The site on this Bacillus phage minor head protein poses a mixed chemical problem. Its short strands offer backbone groups that need hydrogen-bond partners, alongside nonpolar side chains that favor burial, and lysines and asparagines border them. A binder has to accommodate all of these in one pose.

The target sequence is: EVHRVQVPARMESAEKASKHANLEKVWNSTLDLKTRAGHRKLDGKTAKNGLFVSIYGGVGPAPGHMNNAKDDINCRCTISFKVNGKMPDTRRARKGGSGAGEVIPYQTYEEWYKTIENK

The starting binder, a nanobody, is: QVQLVETGGGLVQPGGSLRLSCAASGFTISKYWNGWARQVPGKGLEWVSYINPGGNKYYQDSVKGRFTISRDNAKSTVYLQMNSLKPEDTAVYYCATFKEIDYGVLEFLSWGQGTQVTVSS

A model of the two together, with the target as the first chain:
């Protein structure tokens, strides 16, 4: 008895979030040319009760929470949610990659980058 | 079925060392991500170190250079060598196994019971 450690509490927060809203958390990279290449590759990746892994060696539940300075310092990435499997209709981007903020139809970093590459 | 059992925790002075072991059964550990998380008193669960199927090793910033993860596939055991321990390392350490379900996304499969590490003078 004295040697045992209670386990259930360690998973509670992630499980509670998943159960209450049927939410899938989505890595949401900043759509500009300053976003780290490794975070660009995570854009659109979806986790329920899991963690993200970056090529910089961070592992964590969300942007800014990777316990790794190369991921977290000045990170502007955020979490978006799929609700019942559906992405938001829109997202923010920097016009031309570095300009003023604008709202665009939802698309991944890769898709968005192709649109500014050709203009 | 799938079980993970941690051993090797204890009380140690600052600057000391401990080696944690995680004995796995019911699956082939080399096919999964394996690692260690810790529950710091009054805080949430934070990930410490992982080793993937390819043998690549990952460490959070606060433990780099002090902790070393390793895996012995023949013994189905994952180790965490903890050197230069600090009071901030005081926590319950859990062994965990994950499956990579998509690029950069890990899903939890199993957790051990935990082993207490206390670093105090």

Numbering runs sequentially along each chain rather than by an antibody scheme. Every complex here is modelled, so structures and binding outcomes are predictions, not measurements.

At the outset, CDR3 runs along a target strand, with binder G104 and L106 making backbone hydrogen bonds to target V53 and L51. CDR2 lies against target G57 and V59, and the framework reaches the target loop around N67. This is the initial working design.

Y103W/G104V, in CDR3, is inferior by the score. Tyrosine 103 lay against target K41, L42 and K45, whereas tryptophan meets I55 instead. Valine 104 keeps the backbone bond and picks up L42 and K45, apparently without making up the difference. The starting design stays.

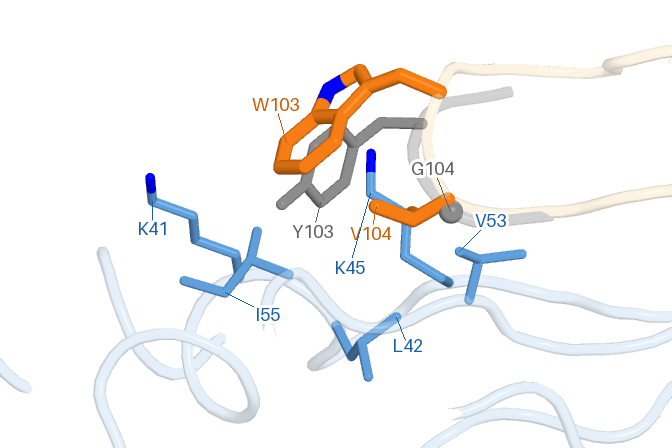
Y103W/G104V near target K41, L42, K45, V53 and I55, with old side chains gray, new ones orange and target residues blue. These views use one predicted model apiece and draw its polar contacts as dashes; the text follows the consensus of the predictions, so the two can differ.

With F98L/G104F, the modelled interaction gets stronger. In CDR3, leucine 98 touches target L51 as phenylalanine did. F104 retains the backbone bond and adds a ring against target L42, V53 and I55, while binder Y103 loses its contacts. Covering that nonpolar patch is the likely gain, though the mutations are not separated. This becomes the working design.

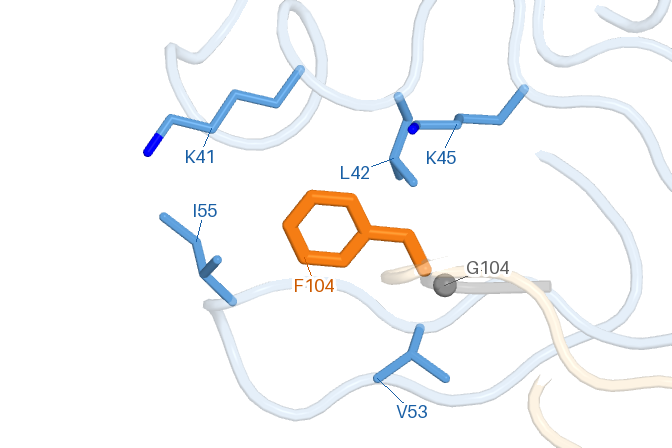
G104F beside target L42, V53 and I55.

Y50F/Y58L/Y59E/Y103P is superior by the score and is carried forward. In CDR2, F50 holds target L51 and V59 without a hydroxyl, L58 only grazes a surface the tyrosine covered, and position 59 remains out of contact. P103 brushes target V53. Binder F104 trades I55 for K45, and framework W47 gains a hydrogen bond to target N67. These mixed changes single out no cause.

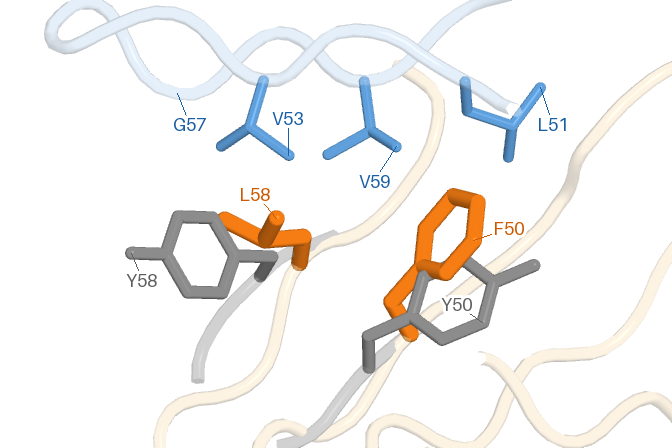
Y50F and Y58L with target L51, V53, G57 and V59.

P103Y/L106F makes the modelled interaction much weaker and is dropped. No reliable pose emerges, so new contacts cannot be read. L106 sat on the paired strand against target V53, where a ring may fit poorly, but losing the proline could also matter.

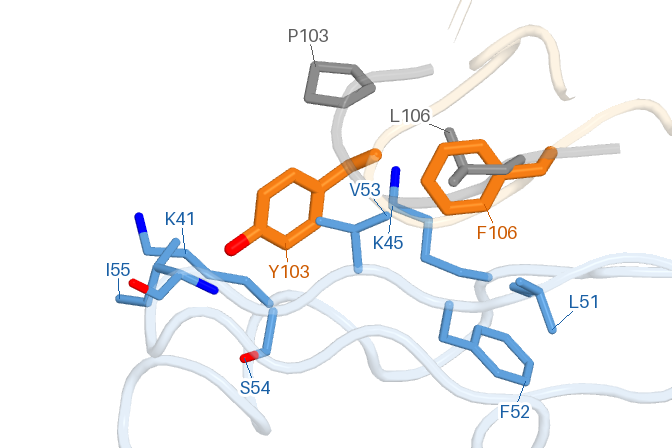
P103Y/L106F laid onto the earlier pose, near target K45, L51 and V53.

L58F/L106Y/S110N is far inferior by the score and is set aside. F58 leans on target V59, Y106 preserves the leucine's contacts, and position 110 stays clear of the target. Yet the binder shifts, losing the bond from its W47 to target N67, perhaps to make room for the rings.

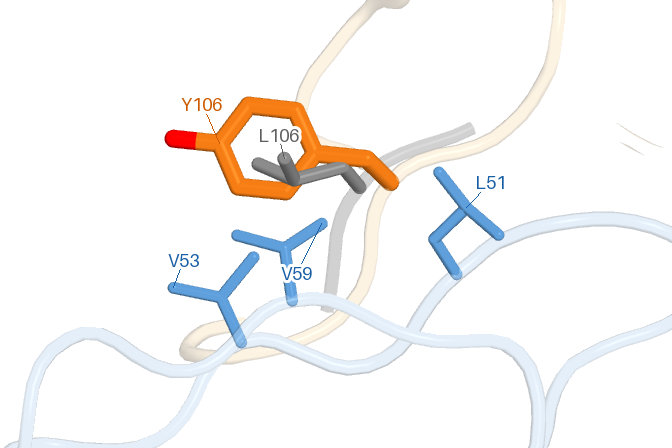
L106Y beside target L51, V53 and V59.

The modelled interaction strengthens with K57L/F108L/L109H, which becomes the working design. Binder positions 57 and 109 make no lasting contact before or after. L108 gives up the ring's contacts with target G50 and L51 but gains a backbone hydrogen bond to N49, plausibly extending the strand pairing. Framework Q60 also gains a bond to the backbone of target V59.

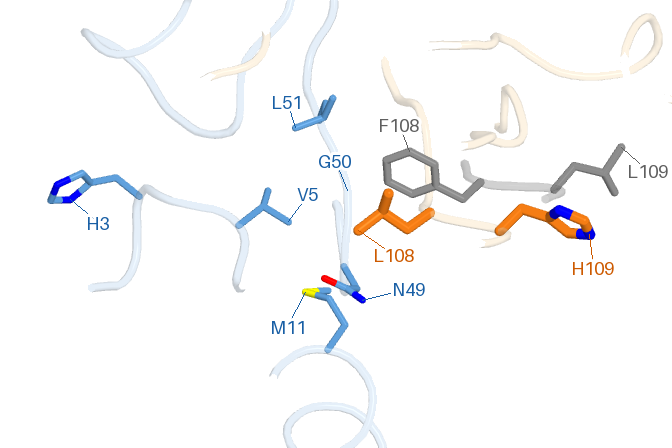
F108L and L109H near target N49, G50 and L51.

V105T/L108V comes out far inferior by the score. Valine 105 rested on target K45 and A47, while the more polar threonine meets F52 instead. V108 loses hold of target N49, backbone bond included, and binder D102 loses its salt bridge to K45. Both ends of the CDR3 contact seem to loosen, and neither mutation is kept.

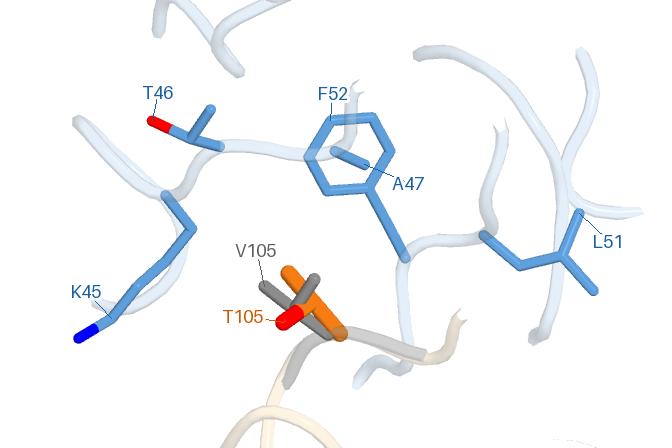
V105T among target K45, A47 and F52.

For F50W/L98V, the modelled interaction is weaker, so the working design stands. Tryptophan reaches the same target residues as F50, namely L51 and V59. Valine, a carbon shorter than leucine, no longer reaches L51, which may be the cost.

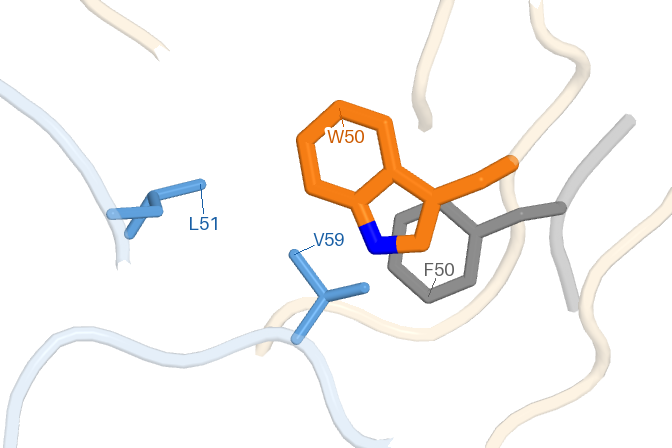
F50W against target L51 and V59.

K31N/F104G is inferior by the score and is discarded. Position 31, in CDR1, is away from the target either way. Glycine keeps the backbone bond to target V53 but uncovers K41, L42 and K45, and binder L108 loses its bond to N49. Removing the ring is the likelier cause, since lysine's methylene groups, like leucine, make a good surface for it.

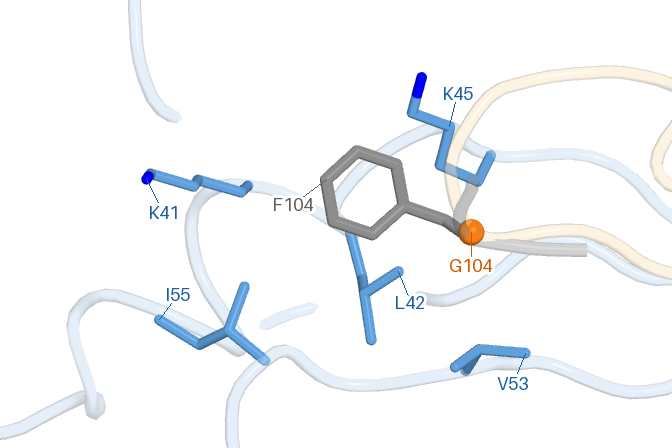
F104G beside target K41, L42 and K45.

L98K/P103L/L106T leaves the modelled interaction much weaker and is not retained. The pose is too uncertain to assign contacts. The two leucines lay against target L51 and V53, and a charged and a polar replacement would be expected to suit those neighbors poorly.

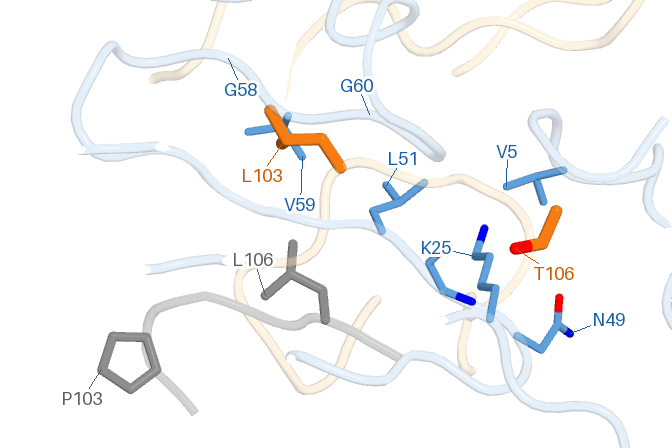
L106T and P103L laid onto the earlier pose, with target N49, L51 and V59.

By the score, F50Y/K99R/F104G/E107D is far inferior, and it is dropped. Y50 keeps its partners and position 99 has none, but the ring at 104 is gone and the pose moves. Binder E107 hydrogen-bonded to the backbone of target K48, N49 and G50. Aspartate has the same charge but only skims that turn, suggesting that reach matters.

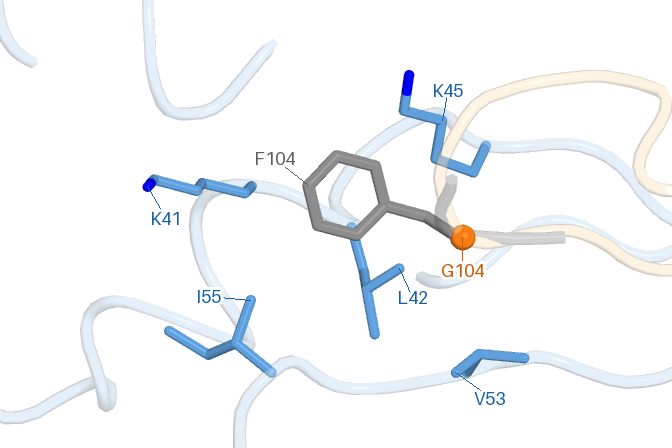
F104G with target K41, L42, K45 and V53.

W33Y/L58Y greatly weakens the modelled interaction, leaving the working design in place. In CDR1, tyrosine loses the tryptophan's contact with target V53, while Y58 meets V59 instead of G57. The binder repositions, and framework bonds to target N67 and V59 break. Either mutation could drive the movement.

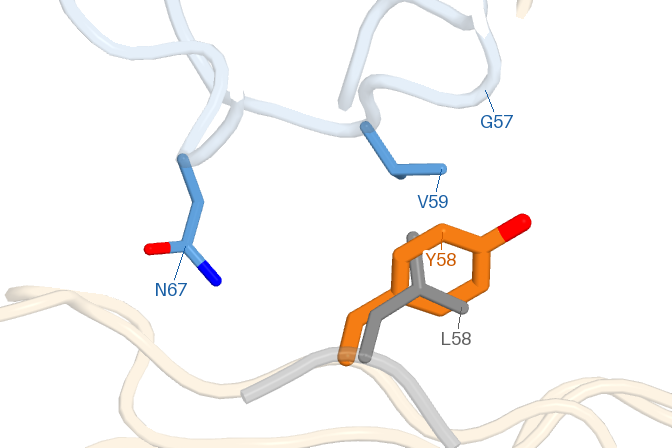
L58Y near target G57, V59 and N67, with the old binder laid onto the new pose.

F104Y/L106I/E107D/L108Y is far inferior by the score and goes no further. Y104 and I106 preserve the earlier contacts, and isoleucine even adds packing on target L51. However, D107 loses the glutamate's hydrogen bonds and Y108 loses the backbone bond to target N49. That points to the turn, although two framework bonds also disappear.

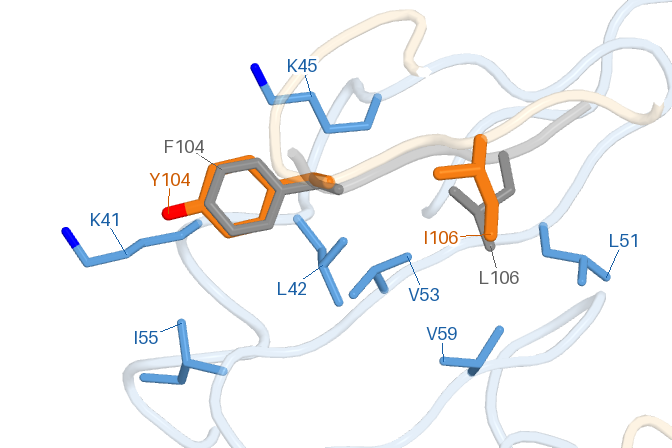
F104Y and L106I with target K41, L42, K45, L51 and V53.

With L58Y/F104Y/E107S/L108G, the modelled interaction becomes much weaker, and the design is set aside. Y104 again matches phenylalanine's contacts, and Y58 adds target V59. Serine 107 seems too short to bond with the turn, while G108 keeps the backbone bond to target N49 but has no side chain to pack there. The pose shifts and framework contacts are lost.

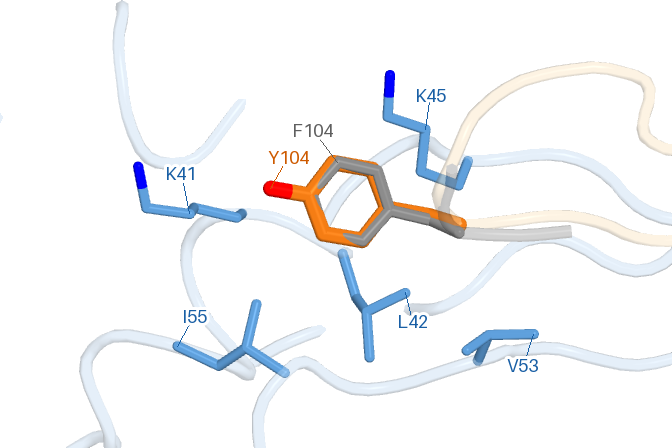
F104Y against target K41, L42 and K45.

F50Y/L98V/L106H proves far inferior by the score and is not kept. Y50 and V98 both lose target L51, though H106 retains the leucine's contacts. In the shifted pose, binder W33 also leaves target V53. Poorer coverage of this nonpolar center is a reasonable explanation.

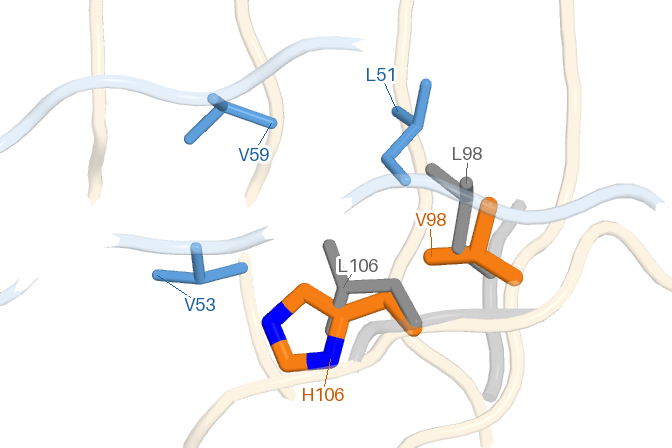
L106H and L98V near target L51, V53 and V59.

The modelled interaction is much weaker with E59Y/F104G/L108F, so the working design is unchanged. Binder position 59 still makes no steady contact. G104 uncovers target K41, L42 and K45, and F108 regains G50 but loses the backbone bond to N49. Several framework bonds vanish too, so the penalty is probably shared.

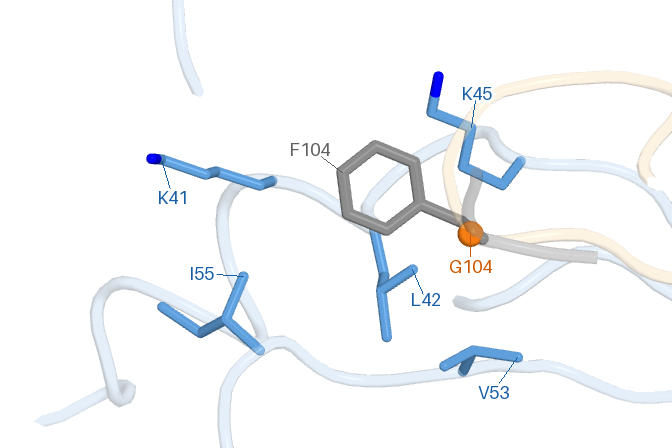
F104G near target K41, L42, K45 and V53.

The best design overall combines F98L/G104F, Y50F/Y58L/Y59E/Y103P and K57L/F108L/L109H. It is far superior to the start by the score, and its predicted interface is confident.

Its sequence is: QVQLVETGGGLVQPGGSLRLSCAASGFTISKYWNGWARQVPGKGLEWVSFINPGGNLLEQDSVKGRFTISRDNAKSTVYLQMNSLKPEDTAVYYCATLKEIDPFVLELHSWGQGTQVTVSS

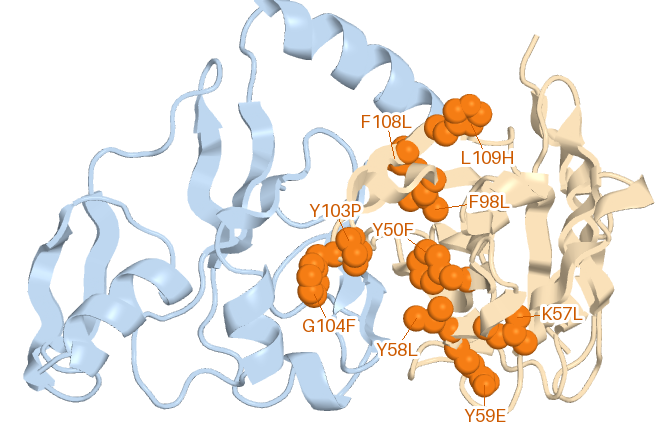
The final complex, with the target pale blue, the binder pale orange and side chains that differ from the start as orange spheres.

For this target, the predictions favor a CDR3 whose backbone at 104, 106 and 108 pairs with target V53, L51 and N49. Along it they favor phenylalanine at 104 over the patch around target L42, valine at 105 and leucines at 106 and 108. Binder D102 supplies a salt bridge to target K45, and E107 has the length to bond with the K48–G50 backbone. Target L51 and V53 are best covered by nonpolar groups, here binder W33, W47, F50, L98 and L106, while polar framework residues hold target N67.

The changes to avoid are glycine at 104, shorter side chains at 98 or 107, rings at 58 or 108, and replacement of L106. Each appears in designs predicted to be weaker, but always alongside other mutations, so the evidence for the overall pattern is firmer than for any one position.